Reading a designed binder against a Deinococcus mRNA interferase, one trial at a time

The target is an mRNA interferase from Deinococcus, possibly one domain of it: MVIQRGDIWWVDLGEPVGSRPGFRRPVLVIQADSYNRSGLNTVLTAILSSKEVLANAPGNVLLEPEQTRLPKPSVVNVTSLQVVNKSEFLDYVHTLSLLDMRAVDAGLRLVLGL
The binder is a minibinder of 67 residues, and it starts as: MKITAEEMLKMIDENELIKANEPQVKVLRILVEKEGDPNKAKEVMEAMIDEIAMKGKLSDEEVYLLN

This is the structural model for those sequences.
Amino acid sequence: MVIQRGDIWWVDLGEPVGSRPGFRRPVLVIQADSYNRSGLNTVLTAILSSKEVLANAPGNVLLEPEQTRLPKPSVVNVTSLQVVNKSEFLDYVHTLSLLDMRAVDAGLRLVLGL
Amino acid sequence: MKITAEEMLKMIDENELIKANEPQVKVLRILVEKEGDPNKAKEVMEAMIDEIAMKGKLSDEEVYLLN
Repeated sequence: MVIQRGDIWWVDLGEPVGSRPGFRRPVLVIQADSYNRSGLNTVLTAILSSKEVLANAPGNVLLEPEQTRLPKPSVVNVTSLQVVNKSEFLDYVHTLSLLDMRAVDAGLRLVLGL
Repeated sequence: MKITAEEMLKMIDENELIKANEPQVKVLRILVEKEGDPNKAKEVMEAMIDEIAMKGKLSDEEVYLLN
């Protein structure tokens, strides 16, 4: 299984715990590929949401189904970052364009203070 | 009905789910203070809360699958 930065995958987060979202969710892989190719068991991701109003939050990125191959317009929620075990990755969906990932990178820099 | 900037800032500061997430507080305060749009901030905050607090309810994954 090859997981790469810019990939969208369905993941199984199990039961919600505290403020951690649960259940099956689409995620965007934001972890660098040098870590993805390593023996590390975890992958840093941003949660995708079908709640389009979240696109109004500074740093979030609204993507259309043509960009994601998900059935609905989706928001990359840069304030909802999640570490996901590789064993929790279910189905590959699509890989974002470099242009779309540049927009995501800008949002991540905003929310992380970089 | 419109919410004032002051009322919106109070709502942000008082919400336990939101204030535990510094990046969410930061982006909501940008909407209120820099963009001057507390009503947009209220809508965004409500969506953030829905995303966080959906224990035992239909998840976004279930909505996606019903399409």
Every structure and every outcome below is computed by a structure prediction model; no assay has measured any of this binding.

Trial 1 makes two replacements in the starting design, p.Val27Ala and p.Asp50Tyr. Val27, in the binder's third helix, rests against the target's Pro58 and Thr79. Asp50, in the fourth helix, lies against the target's Lys51. Do a smaller residue at 27 and an aromatic one at 50 help? The pair is predicted to bind worse, so the starting design remains the current lead. The model gives no reliable placement for either new side chain. One plausible cause is that tyrosine gives up a negative charge beside the target's positive Lys51.

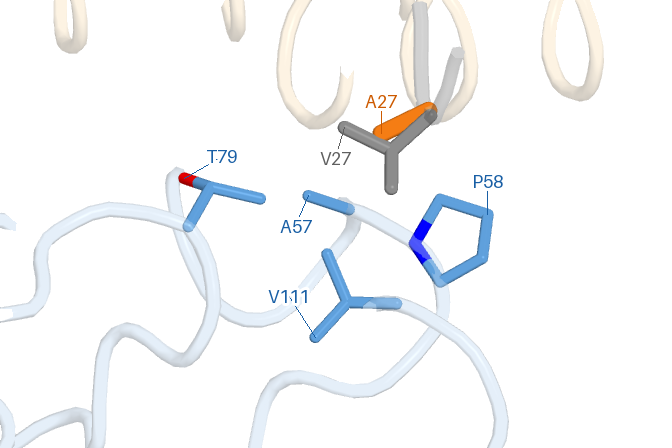
Close-up of p.Val27Ala, with the old side chain in gray, the new one in orange and the target's Ala57, Pro58, Thr79 and Val111 in blue. Only one of the repeated predictions is pictured each time, with dashes for its possible hydrogen bonds; a bond that most other predictions lack is treated as absent in the text.

Trial 2 makes a single replacement, p.Met54Tyr, in the loop after the binder's fourth helix. Met54 has no lasting contact with the target. What might an aromatic ring find there? Predicted affinity is higher, and the Tyr54 design becomes the current lead. The new ring settles against the target's Phe23, and a favorable meeting of two aromatic side chains probably accounts for the gain.

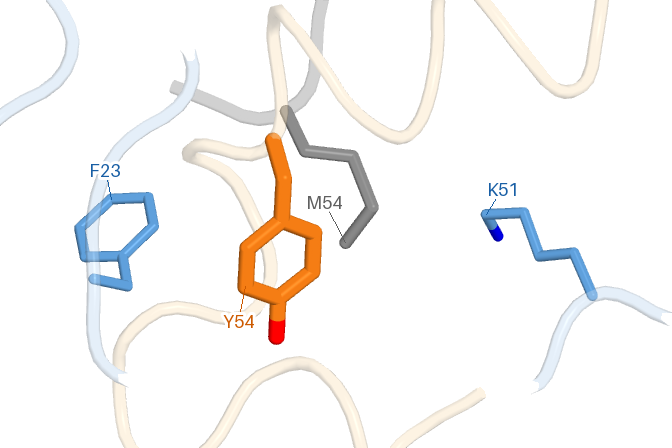
Close-up of p.Met54Tyr with the target's Phe23 and Lys51.

Trial 3 joins p.Pro23Gln to p.Val27Phe, both in the binder's third helix. Pro23 sits against the target's Thr79, and Val27 against Pro58 and Thr79. Is there room for more bulk on this face? The model expects not: the pair is predicted to bind far worse, and the current lead stands. With no dependable pose, the contacts cannot explain the drop, though phenylalanine is much larger than valine and may simply not fit.

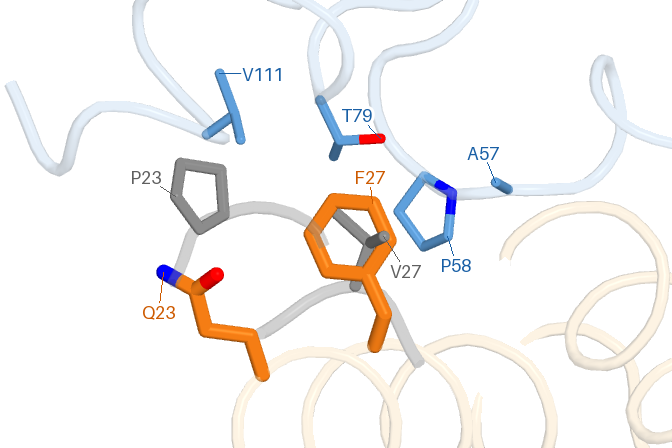
Close-up of p.Val27Phe and p.Pro23Gln with the target's Ala57, Pro58, Thr79 and Val111.

Trial 4 tests p.Met48Phe alone. Met48, in the binder's fourth helix, only grazes the target's Leu54 and Thr79. Would a ring use this greasy spot better? In this setting, the replacement is expected to reduce affinity greatly, and the lead keeps Met48. The new side chain has no trustworthy placement. Perhaps a rigid ring is harder to accommodate here than methionine's flexible chain.

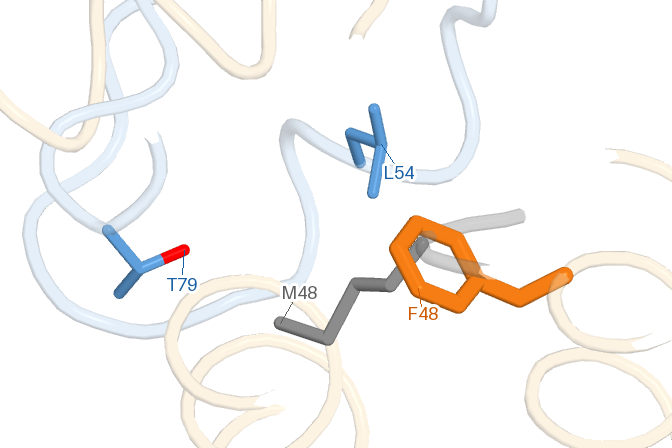
Close-up of p.Met48Phe, the variant laid onto the earlier design's pose, with the target's Leu54 and Thr79.

Trial 5 pairs p.Lys40Leu, in the binder's fourth helix, with p.Ala53Gly, in the loop just after it. Lys40 lies along the target's Asn56, while Ala53 has no steady partner. What happens when one side chain loses its charge and the other shrinks to nothing? The pair is expected to enhance affinity, and it is carried forward as the current lead. Leu40 still covers Asn56, and Gly53 lightly meets the target's Pro16 and Phe23. Nearby, the binder's Ile52 gains a backbone-to-backbone hydrogen bond with the target's Gly22, and Tyr54 shifts from Phe23 to Pro16. In exchange, Glu51 loses its salt bridge with the target's Arg25. A small glycine may let the loop sit closer, but the trial cannot divide the credit.

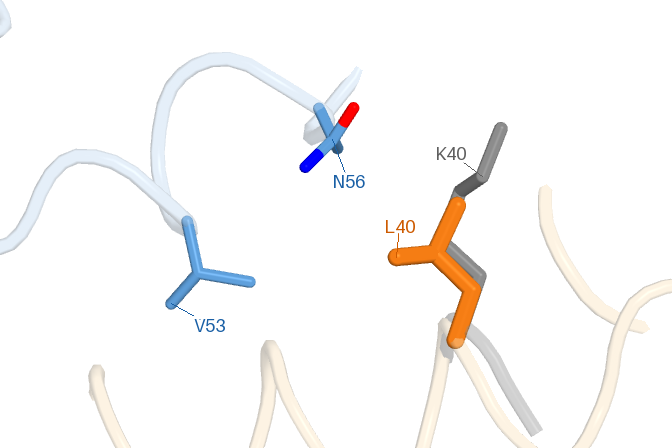
Close-up of p.Lys40Leu with the target's Val53 and Asn56.

Trial 6 combines p.Val27Ala with p.Met48Phe. In the current lead, Val27 touches the target's Pro58 and Thr79, and Met48 lightly meets Leu54, Ala57 and Thr79. Each replacement has already appeared in a losing design; can they work together? Here they are predicted to bind better, and the double variant becomes the current lead. Phe48 now lies firmly against the target's Leu54, while Ala27 makes only light contact with Ala57 and Pro58. The binder's Gln24 gains a hydrogen bond to Thr79, Pro23 reaches Val111 and Val44 reaches Val53, though Lys26 loses its bond to the backbone of Leu110. The smaller alanine may make room for the ring, an inference that no separate test in this lead confirms.

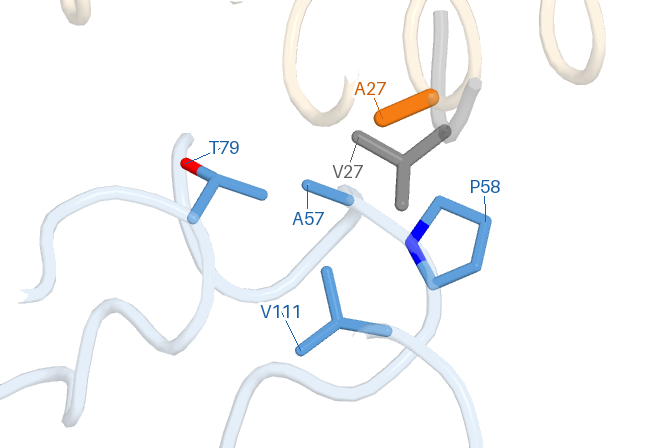
Close-up of p.Val27Ala with the target's Ala57, Pro58, Thr79 and Val111.

Trial 7 brings in p.Met11Leu and p.Asn67Gln. Met11, in the binder's first helix, has no steady target contact; Asn67, the final residue, rests on the target's Lys51. Is such a modest pair harmless? Predicted affinity is much lower, and the lead is unchanged. Gln67 still lies on Lys51, but the binder's Glu62 loses its salt bridge with the target's Arg24. Losing that pairing of opposite charges likely hurts, though which replacement causes it is unclear.

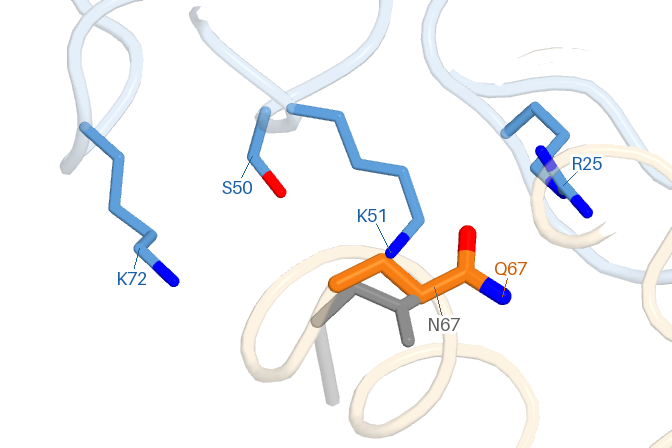
Close-up of p.Asn67Gln with the target's Arg25, Ser50, Lys51 and Lys72.

Trial 8 asks the narrower question: what does p.Asn67Gln do alone, where Asn67 rests on the target's Lys51? By itself it is predicted to bind far worse, so asparagine stays in the lead. Gln67 makes only faint contact with the target's Ser50, Lys51 and Lys72, and the Glu62 salt bridge with Arg24 disappears again. The longer side chain seems to suit this end of the binder poorly, although the contacts do not show how its effect reaches Glu62.

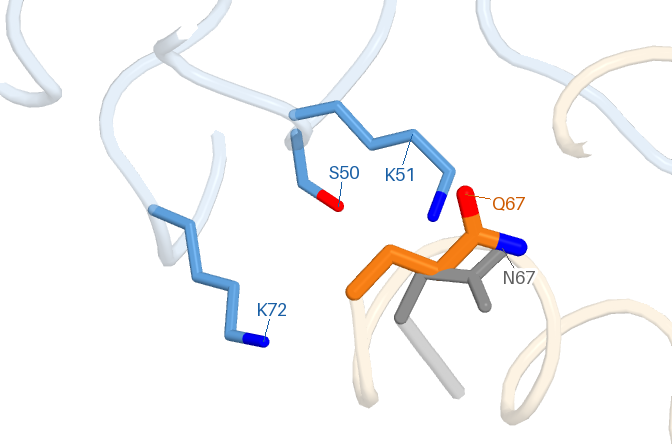
Close-up of p.Asn67Gln with the target's Ser50, Lys51 and Lys72.

Trial 9 trims two loop residues, p.Tyr54Ser and p.Glu62Gly. Tyr54 lies against the target's Pro16, and its side chain hydrogen-bonds to the backbone of Gly18. Glu62 covers Trp10 and Arg24 and forms a salt bridge with Arg24. How much depends on these side chains? A great deal, by the model's account: the pair is expected to reduce affinity sharply, and the lead holds. Neither new residue keeps a steady target contact. The loss of an aromatic ring and a negative charge is a reasonable explanation, with the shares unknown.

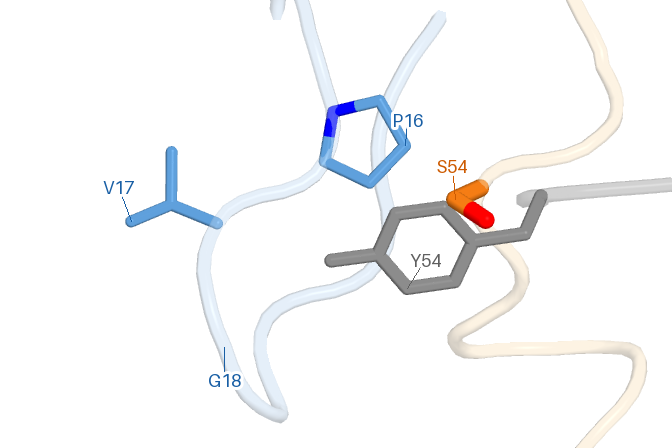
Close-up of p.Tyr54Ser with the target's Pro16, Val17 and Gly18.

Trial 10 sets p.Asp50Glu beside p.Asn67Gln. Asp50 touches the target's Lys51 and forms a salt bridge with it; Asn67 rests on the same lysine. Does keeping the charge at 50 keep the binding? The design is predicted to bind much worse and is dropped. Glu50 still touches Lys51 but without the salt bridge, and Gln67 has no steady contact. The added length may disturb the charge pairing, but p.Asn67Gln is already harmful alone, so glutamate's share stays open.

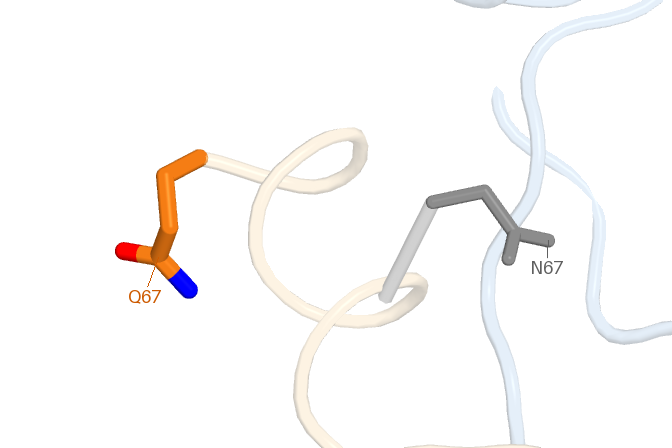
Close-up of p.Asn67Gln, with the old binder laid onto the new pose and no target residue close enough to be drawn.

Trial 11 couples p.Asp50Glu with p.Gly53Ala. Asp50 has its salt bridge with the target's Lys51, and Gly53 makes slight contact with Phe23. Can both positions take a little more bulk? Predicted affinity is far lower, and the lead keeps Asp50 and Gly53. No reliable pose shows why; the extra size at either position could be at fault.

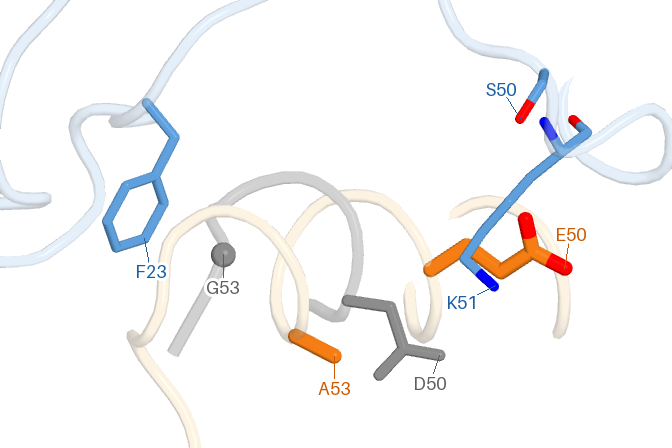
Close-up of p.Asp50Glu and p.Gly53Ala, the variant laid onto the earlier design's pose, with the target's Phe23, Ser50 and Lys51.

Trial 12 matches p.Lys55Gly with p.Asn67Gln. Lys55, in the loop, has no steady target contact, and Asn67 lies on the target's Lys51. Does the loop change alter the picture at 67? The pair is still predicted to bind worse, and it is not adopted. Gln67 now only skims the target's Lys72. Glu51 gains a salt bridge with Arg25, but Glu62 loses its own with Arg24, so one charge pairing is exchanged for another without a net benefit.

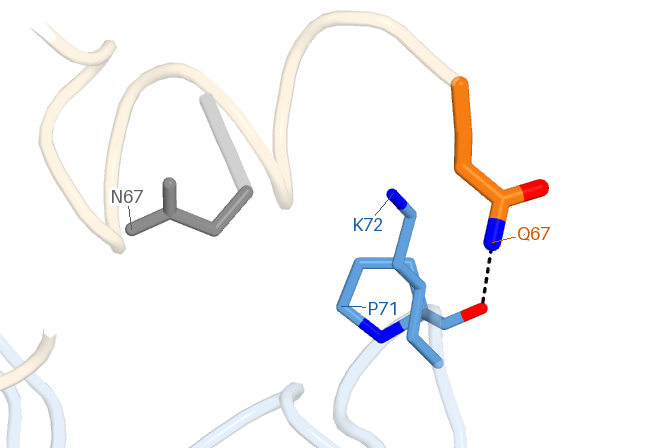
Close-up of p.Asn67Gln, the old binder laid onto the new pose, with the target's Pro71 and Lys72.

Trial 13 tries p.Ile30Gln and p.Glu61Asp. Ile30, in the binder's third helix, sits on the target's Pro58; Glu61, in a loop, lightly meets Phe23 and Arg24. Will a polar residue serve at 30, and a shorter acid at 61? Together they are expected to reduce affinity heavily, leaving the lead as it was. Gln30 still touches Pro58, but Asp61 reaches nothing steadily, and Tyr54 loses both Pro16 and the backbone of Gly18. A polar side chain is probably a poorer match for proline, though the blame cannot be assigned.

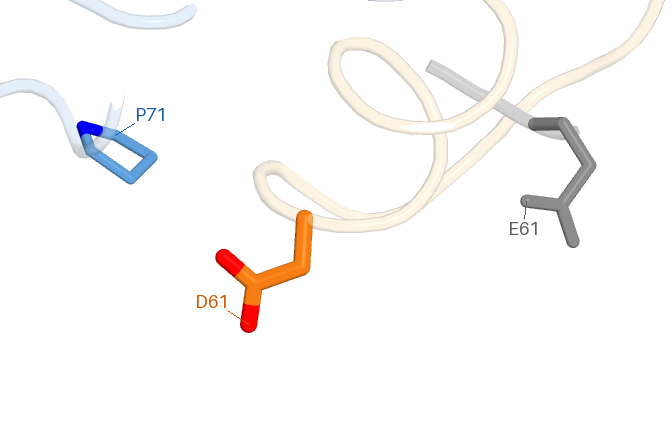
Close-up of p.Glu61Asp, the old binder laid onto the new pose, with the target's Pro71.

Trial 14 replaces two tyrosines, p.Tyr54Pro and p.Tyr64Phe. Tyr54 has its contacts with the target's Pro16 and Gly18. Tyr64, near the binder's end, nestles among Trp10, Pro26, Ser49, Ser50, Leu70, Pro71 and Lys72, and its side chain hydrogen-bonds to Ser74 and to the backbone of Lys72. Is a ring without its hydroxyl enough at 64? The double variant is predicted to bind far worse, and both tyrosines stay. Phe64 holds no steady target contact, and Pro54 only lightly meets Pro16 and Phe23. Phenylalanine cannot make tyrosine's side-chain hydrogen bonds, which may matter here, but position 54 changes too.

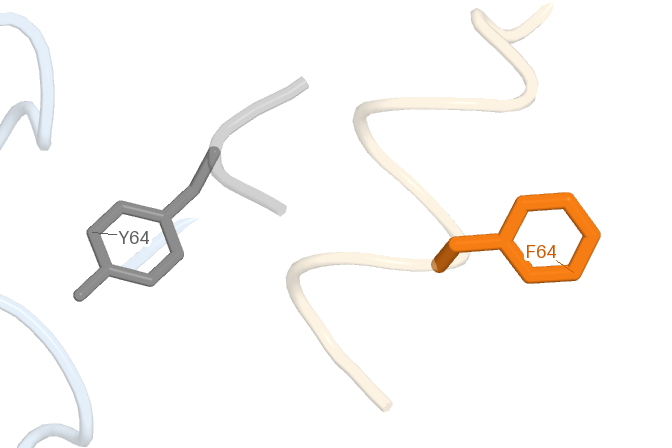
Close-up of p.Tyr64Phe, with the old binder laid onto the new pose and no target residue close enough to be drawn.

Trial 15 combines p.Leu31Val and p.Val63Met. Leu31, in the binder's third helix, slightly touches the target's Asn56. Val63, in a loop, lies against Phe23 and Arg25 and shares a backbone-to-backbone hydrogen bond with Arg24. Do these swaps between greasy residues pass unnoticed? They do not: predicted affinity is much lower, and the lead survives. The model offers no dependable pose, but methionine's greater length may fit badly at 63.

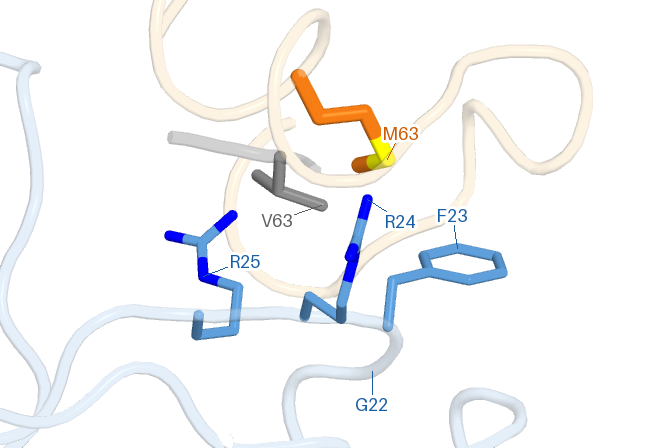
Close-up of p.Val63Met with the target's Gly22, Phe23, Arg24 and Arg25.

Trial 16 pairs p.Leu40Lys with p.Glu62Ile. Leu40 covers the target's Asn56, and Glu62 touches Trp10 and Arg24 and has its salt bridge with Arg24. What if the charge goes back in at 40 and comes out at 62? The variant is predicted to bind far worse and is set aside. Its pose is unreliable, yet isoleucine plainly cannot form a salt bridge with Arg24, a likely part of the loss.

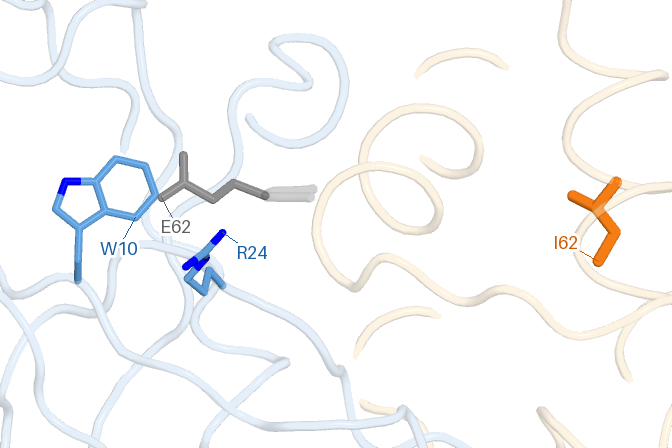
Close-up of p.Glu62Ile, the variant laid onto the earlier design's pose, with the target's Trp10 and Arg24.

The best design overall is therefore the one from trial 6, carrying p.Val27Ala, p.Lys40Leu, p.Met48Phe, p.Ala53Gly and p.Met54Tyr, and it is predicted to bind far better than the start: MKITAEEMLKMIDENELIKANEPQVKALRILVEKEGDPNLAKEVMEAFIDEIGYKGKLSDEEVYLLN

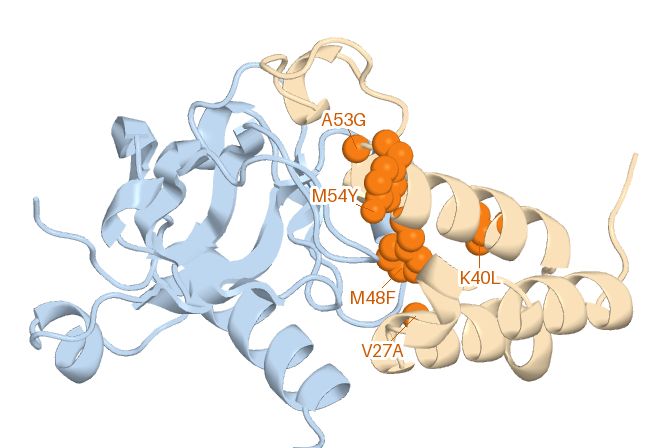
The whole final complex, with the target in pale blue, the binder in pale orange and the side chains that differ from the start as orange spheres.

What does this target want from a binder? The predictions favor a tyrosine at 54, which helps on its own, and one at 64, whose ring and hydroxyl both find partners. They favor acids facing the target's basic residues: Glu62 for Arg24 and Asp50 for Lys51. Every change tried at these two acids loses, though always alongside another replacement. Asn67 is the clearest position to leave alone, since glutamine there is harmful by itself.

Along the helices, the predictions favor nonpolar side chains of the right size: leucine at 40 over Asn56, isoleucine at 30 on Pro58, and phenylalanine at 48 on Leu54. That phenylalanine fails alone in an earlier lead and succeeds later beside Ala27, so the two positions are best considered together. Glycine at 53 and valine at 63 also look worth keeping, on evidence from paired changes only. What the predictions advise against is bulk at 27, lost charge at 62, and the assumption that a similar-looking residue will do the same job.